Designing a nanobody against an actinomycete acyl-CoA thioesterase

How can a binder grip a surface where acids, bases and small nonpolar side chains lie close together? This site on an acyl-CoA thioesterase from Actinomycetes is made mostly of beta strands, and it mixes all three. A charge that suits one neighbor may repel another, while covering a polar group can cost it its hydrogen bonds to water.

Target sequence: MTAPPTTHQVQVRWPDVDALGHVNHSAVLAYLEVGRDAVLSACGIAAQDCVVRRCTIDYVREVRPLGSHVEYRFDAVVPGRTSIRVEERLMQAGETAVASAFVLVMWNGAEHAPRELTPAERHALLQLEKEL

Starting nanobody: QVQLVESGGGLVQPGGSLRLSCAASGSISNIYRRGWYRQAPGEQRESVASMGIMGFTIYADSVKGRFTISRDNAKNTVALQMNSLKPEDTAVYYCHARLYDGSDRVHYWGQGTQVTVSS

In silico complex, binder last:
């Protein structure tokens, strides 16, 4: 059985592009979320299992517009007690357009509170990191 | 076409310290993570410490609290400060970089530097 994919193609769409033909920097958050969910869901961690506590985004180059894709890349994961730290990038035309770091906190929706990673979640993330 | 050059290995007594350094040159723009692996005789090469371009560090459990990875982006170097060294830390230490070549993850290695911790 092969390791889960650690990259994901994300389409740039009309609503993402301003009148000057530039991708709005806020659309980048959506691209990152789509890519991150594709990777983490394969590890058994769904979008509703965690919340974003912090992000840092470096906009290195503008993302180019319509008819194109960006490639999301999952570069590192560091599980903590209740948190997951991830490093990511968006690539276009062989170049880094965006580099990002996120701190996610595992979330118990019923309790409205952070929770610890389960042993299974921790194991899956440690195995994923070995493949990066 | 990345070149990694290590320095700083040697012989040290238990409890001592060493600092390893690694300079990177060549086609380095797609490096996403740099660090150190080690290999003791008869064992598999294992990850020791790494740091990504956004600064998040990963350490092997056996070295947490004793080893610190740092970087100097202007000089394209990473360093490993190794404190409270134990005989179990004896190994060849390899500078390591991970980069993308297209969609592929590619690993580059230095030639290695011997660290020996003994009385």
């Amino acid at each position: 059985m092969t390791a889960p994919p650690t990259t994901h193609q994300v389409q740039v769409r009309w609503p993402d592009v301003d009148a000057l033909g530039h991708v709005n920097h806020s659309a980048v958050l959506a691209y990152l979320e789509v890519g991150r969910d594709a990777v983490l869901s394969a590890c058994g961690i769904a979008a509703q299992d965690c919340v974003v506590r912090r992000c840092t985004i470096d906009y290195v180059r503008e993302v180019r517009p319509l008819g194109s894709h960006v490639e999301y890349r999952f570069d590192a994961v560091v599980p903590g007690r209740t948190s997951i730290r991830v490093e990511e990038r968006l690539m276009q035309a062989g170049e880094t357009a965006v580099a990002s770091a996120f701190v996610l906190v595992m979330w118990n929706g019923a309790e409205h509170a952070p929770r610890e990673l389960t042993p299974a979640e921790r194991h899956a993330l440690l195995q994923l990191e070995k493949e990066l | 076409q990345v070149q990694l050059v290590e320095s700083g290995g040697g012989l040290v007594q238990p409890g001592g310290s060493l600092r390893l350094s690694c300079a990177a040159s060549g086609s380095i723009s797609n490096i996403y993570r740099r660090g150190w692996y080690r290999q003791a005789p008869g064992e598999q090469r294992e990850s020791v410490a790494s740091m990504g371009i956004m600064g998040f560090t990963i350490y092997a459990d056996s070295v947490k609290g004793r080893f610190t990875i740092s970087r100097d982006n202007a000089k394209n170097t990473v360093a490993l400060q190794m404190n409270s060294l134990k005989p179990e830390d004896t190994a060849v230490y390899y500078c390591h970089a991970r980069l993308y070549d297209g969609s592929d993850r590619v690993h580059y290695w230095g030639q290695g530097t011997q660290v020996t911790v003994s009385s």

All structures and outcomes here are computed predictions, untested by experiment. Numbering runs sequentially along each chain rather than following an antibody scheme. Residues belong to the nanobody unless labelled as the target's, and CDR1, CDR2 and CDR3 are its binding loops.

Q: How does the starting design respond to G52→L and I53→F in CDR2?

A: The pair is predicted to strengthen binding, and this becomes the best design so far. Both original residues only graze the target. L52 now rests against target A76 and E87, while F53 meets target A99 and forms a backbone hydrogen bond to target E87. R33 also switches its salt bridge from target E87 to target E129. Added nonpolar contact plausibly helps, though neither mutation can be credited alone.

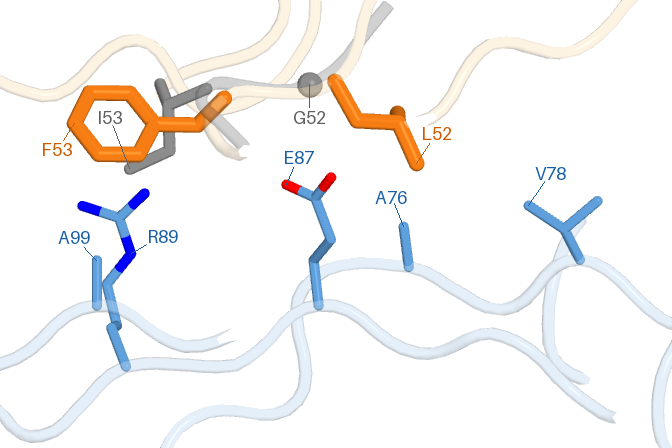
G52→L and I53→F are shown near target A76, E87 and A99, with old side chains gray, new ones orange and target residues blue. Only one of the repeated predictions is pictured each time, with dashes for its possible hydrogen bonds; the text counts only contacts that most of the models share.

Q: What follows from Y32→I in CDR1 and Y100→W in CDR3?

A: This variant ranks worse and is dropped. I32 keeps the tyrosine's contact with target D75 but loses target L132. Y100 lies against target R73, D75 and R89 and hydrogen bonds to that aspartate, whereas W100 retains only target R73. The backbone bond from G102 to target R73 also disappears, so a looser CDR3 may be responsible.

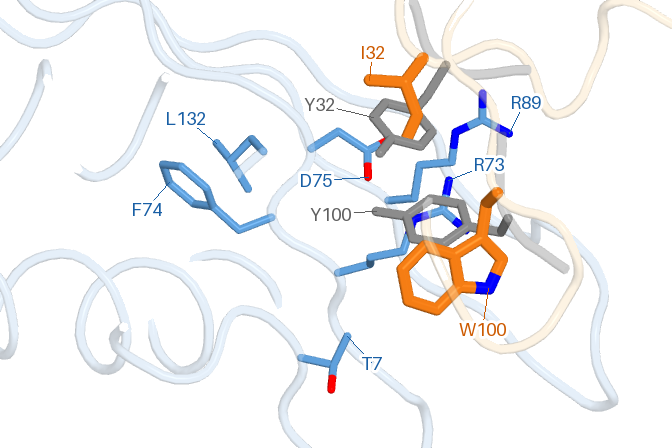
Y32→I and Y100→W are drawn with target R73, D75, R89 and L132.

Q: What if Y32→I and Y100→W come with F56→G in CDR2?

A: The ranking is about level with the best design so far, which stays. Glycine gives up the ring's broad contact with target R85, V86, E87 and A101 through V103, but keeps the backbone bond to target E87. N30 gains hydrogen bonds to target G94 and T96, and W100 now bonds to target D75. Only F56→G separates this variant from the previous one, so it appears helpful here, perhaps by letting the loops settle differently.

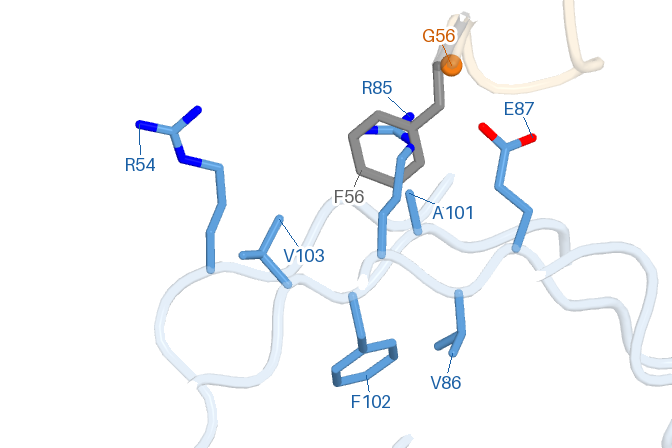
F56→G is shown beside target R85, E87, A101 and V103.

Q: How do I31→L and Y32→I in CDR1 fare with F56→G?

A: They rank better, and all three are carried forward. Where I31 only brushes target R89, L31 makes a backbone hydrogen bond to it. I32 sits against target D75, G56 keeps its backbone bond, and N30 again engages target G94 and T96. The advantage over the previous variant could come from L31, from retaining Y100, or from both.

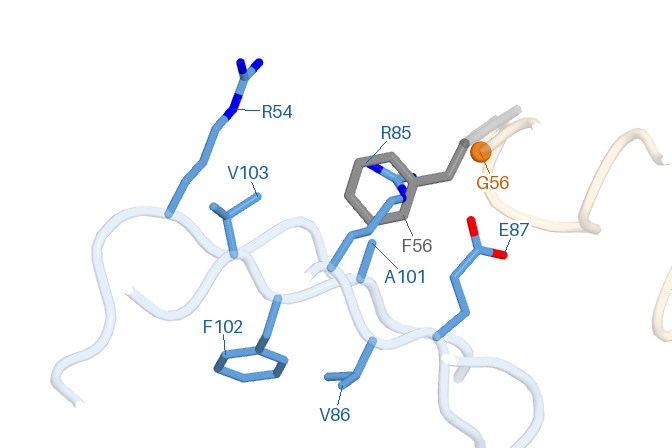
F56→G appears with target R85, V86, E87 and F102.

Q: What happens on reverting two positions, with I32→Y and L52→G?

A: Binding is predicted to weaken, so neither is kept. Y32 regains target L132, but G52 has no side chain to lay against target A76 and E87. R33 also loses a hydrogen bond to the backbone of target D75. The missing leucine packing is a likely cost, although the tyrosine may contribute.

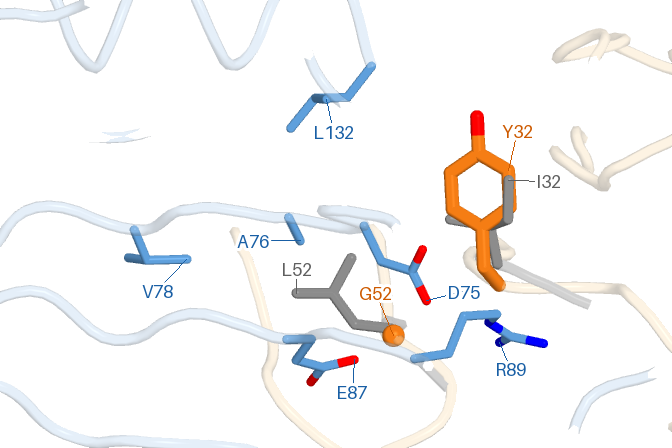
I32→Y and L52→G are shown with target D75, A76, E87 and L132.

Q: What do N30→T, L52→W and Y100→E do together?

A: They rank far worse and are discarded. T30 loses the asparagine's hydrogen bonds to target G94 and T96. W52 keeps target A76 but trades target E87 for V78. E100 forms salt bridges with target R73 and R89, yet also brings its negative charge near target D75. That repulsion and the lost CDR1 bonds may outweigh the new attractions.

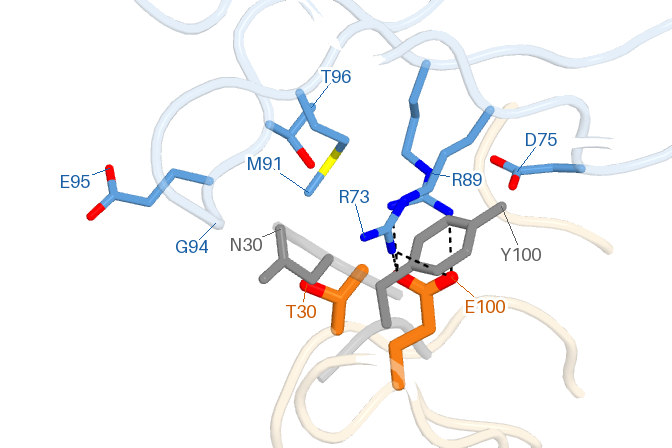
N30→T and Y100→E are drawn with target R73, D75, R89, G94 and T96.

Q: What is the effect of N30→S in CDR1 with I58→L in CDR2?

A: The variant ranks worse and is set aside. Like isoleucine, L58 touches target V78, but it loses target E129. S30 merely skims target R89, without the bonds to target G94 and T96. Serine and threonine both lose these bonds, suggesting that a short hydroxyl side chain cannot stand in for asparagine's amide.

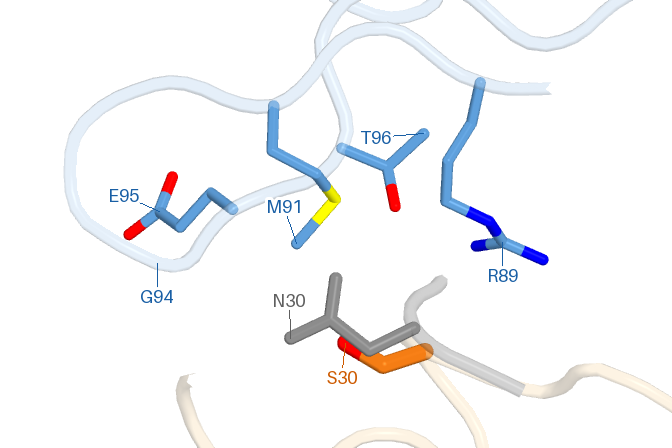
N30→S is shown near target R89, G94 and T96.

Q: How does the design take L52→K and M54→Q in CDR2, with R98→W in CDR3?

A: Predicted binding weakens greatly, and the variant is rejected. Beforehand, L52 covers target A76, M54 nestles among target T56, D58, E87 and A99 through A101, and R98 bonds to the backbone of target L132. The variant cannot be placed reliably on the target, so its contacts are unknown. Putting polar groups at two nonpolar packing positions is one possible cause.

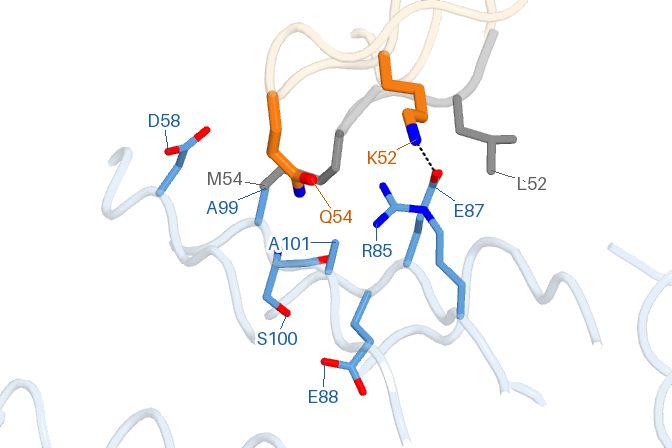
L52→K and M54→Q appear with target D58, E87, A99 and A101.

Q: What comes of R98→K and H107→S, both in CDR3?

A: This pair ranks better and joins the best design so far. K98 touches target L132 and hydrogen bonds to its backbone, just as arginine does. Neither histidine nor serine at 107 has a lasting contact with the target. The contacts do not explain the gain.

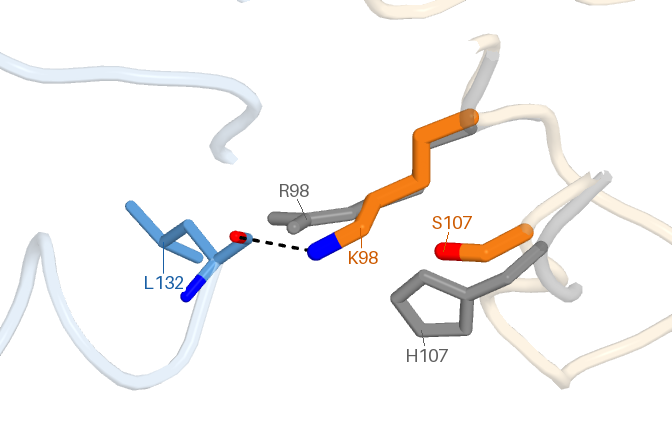
R98→K and H107→S are shown with target L132.

Q: What if CDR2 receives two charges, M54→R and G56→D?

A: The result ranks far worse and is not kept. R54 forms a salt bridge with target D58, but lacks methionine's backbone bonds to target R85 and E87 and its contact with target A101. D56 pairs with target R85 while approaching the like charge of target E87, and glycine's backbone bond is gone. The salt bridges seem a poor exchange for close backbone pairing.

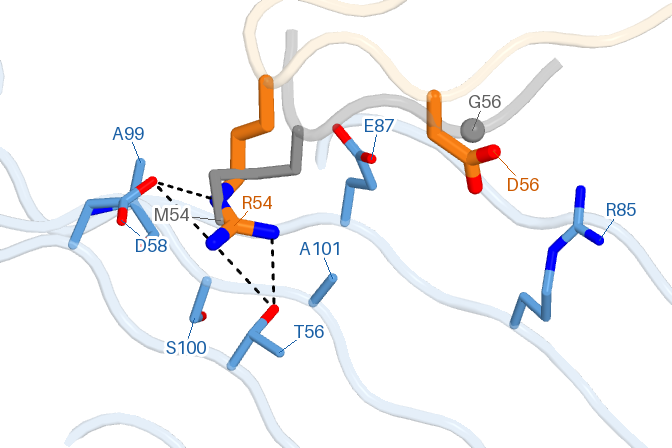
M54→R and G56→D are drawn with target D58, R85 and E87.

Q: Where do N30→G and R33→K in CDR1, with G55→V in CDR2, leave the design?

A: They are predicted to weaken binding sharply and are dropped. G30 loses the bonds to target G94 and T96. K33 loses both arginine's salt bridge to target E129 and its bond to the backbone of target D75. V55 gains a backbone bond to target E87, which apparently cannot offset the losses in CDR1.

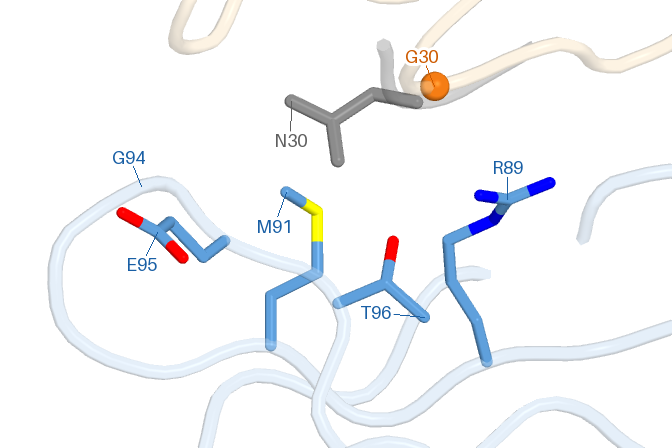
N30→G is shown beside target G94, E95 and T96.

Q: How do the neighboring mutations M54→Y and G55→K perform?

A: They rank far worse, leaving the best design so far unchanged. Y54 keeps methionine's packing partners and adds hydrogen bonds to target D58, A99 and S100, while K55, like glycine, scarcely meets the target. However, backbone bonds vanish between position 54 and target R85, and between G56 and target E87. The bulkier pair may distort the loop's fit along the strand.

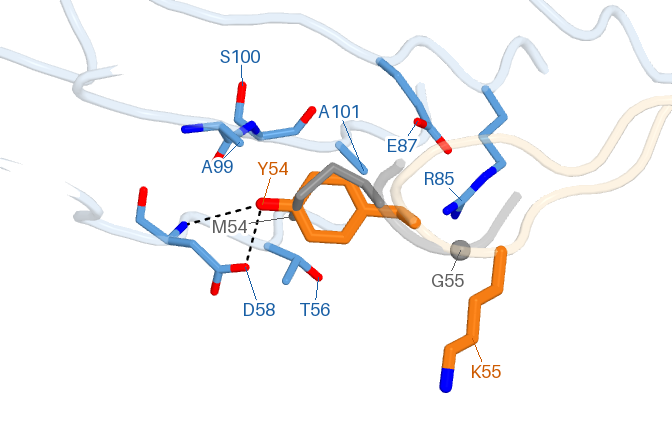
M54→Y and G55→K appear with target D58, R85, E87 and S100.

Q: What about R33→K with G56→A?

A: Weaker binding is predicted, and neither is retained. K33 again fails to reproduce arginine's links to target D75 and E129, perhaps because lysine is shorter and offers fewer hydrogen bond donors. A56 touches target R85 but gives up glycine's backbone bond to target E87. Either loss could matter.

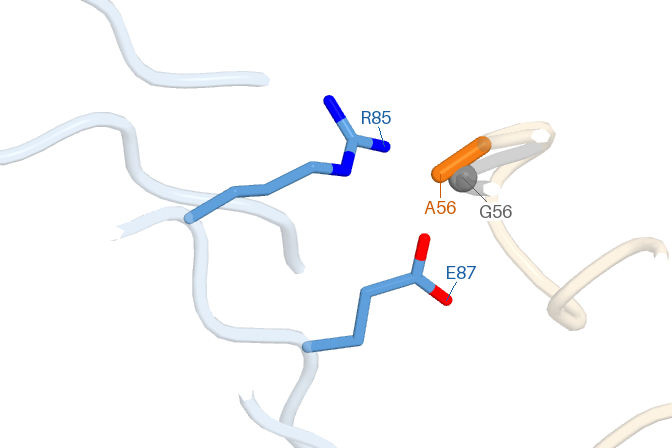
G56→A is shown with target R85 and E87.

Q: How does G55→D combine with Y100→N?

A: The combination ranks worse and is set aside. Position 55 stays at the fringe of target R85 and E87. N100 keeps the hydrogen bond to target D75 and adds one to target R73, but lacks the tyrosine's packing against target R89. Losing the ring may be the cost, though the added acid cannot be excluded.

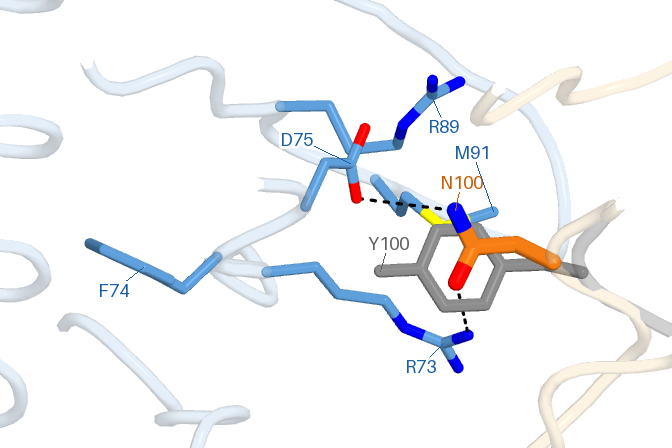
Y100→N is drawn with target R73, D75, R89 and M91.

Q: What results from I32→Y with G56→D?

A: This variant ranks far worse and is discarded. Y32 contacts target D75, as isoleucine does. D56 keeps the backbone bond and forms a salt bridge with target R85, but again sits near the negative charge of target E87, and M54 loses its backbone bond to target R85. Both D56 variants fall steeply, which points to repulsion, although neither tests aspartate alone.

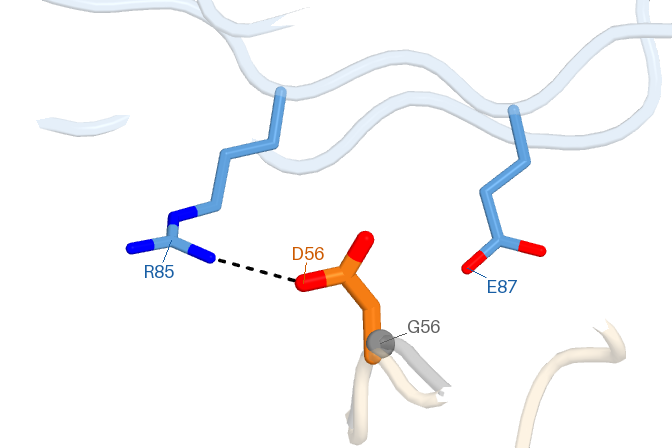
G56→D is shown beside target R85 and E87.

The best design overall carries I31→L, Y32→I, G52→L, I53→F, F56→G, R98→K and H107→S. It ranks far better than the start, and its interface is predicted with confidence.

Final sequence: QVQLVESGGGLVQPGGSLRLSCAASGSISNLIRRGWYRQAPGEQRESVASMLFMGGTIYADSVKGRFTISRDNAKNTVALQMNSLKPEDTAVYYCHAKLYDGSDRVSYWGQGTQVTVSS

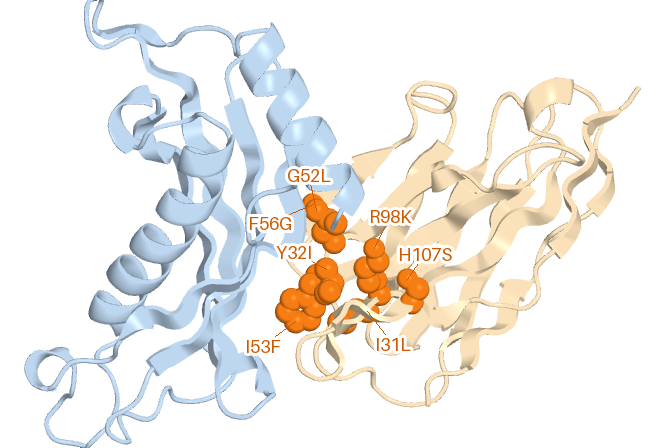
The whole final complex is shown with the target pale blue, the binder pale orange and side chains that differ from the start as orange spheres.

The predictions favor a CDR2 that bonds through its backbone to target R85 and E87 and packs nonpolar side chains nearby: leucine at 52 against target A76, phenylalanine at 53 against target A99, flexible methionine at 54, and isoleucine at 58 against target V78. Glycine is favored at 55 and 56. In CDR1, they favor aliphatic residues at 31 and 32, an asparagine amide at 30 for target G94 and T96, and arginine at 33 for target D75 and E129. In CDR3, tyrosine at 100 supplies both a ring and a hydrogen bond, while K98 and R105 hold target L132.

Because the mutations come in groups, the cautions are inferences. The predictions argue against shortening N30, replacing R33 with lysine, and putting polar or bulkier residues at 52 or 54. They also disfavor acids at 56 and 100, where a salt bridge to a target arginine brings the new charge close to a target acid.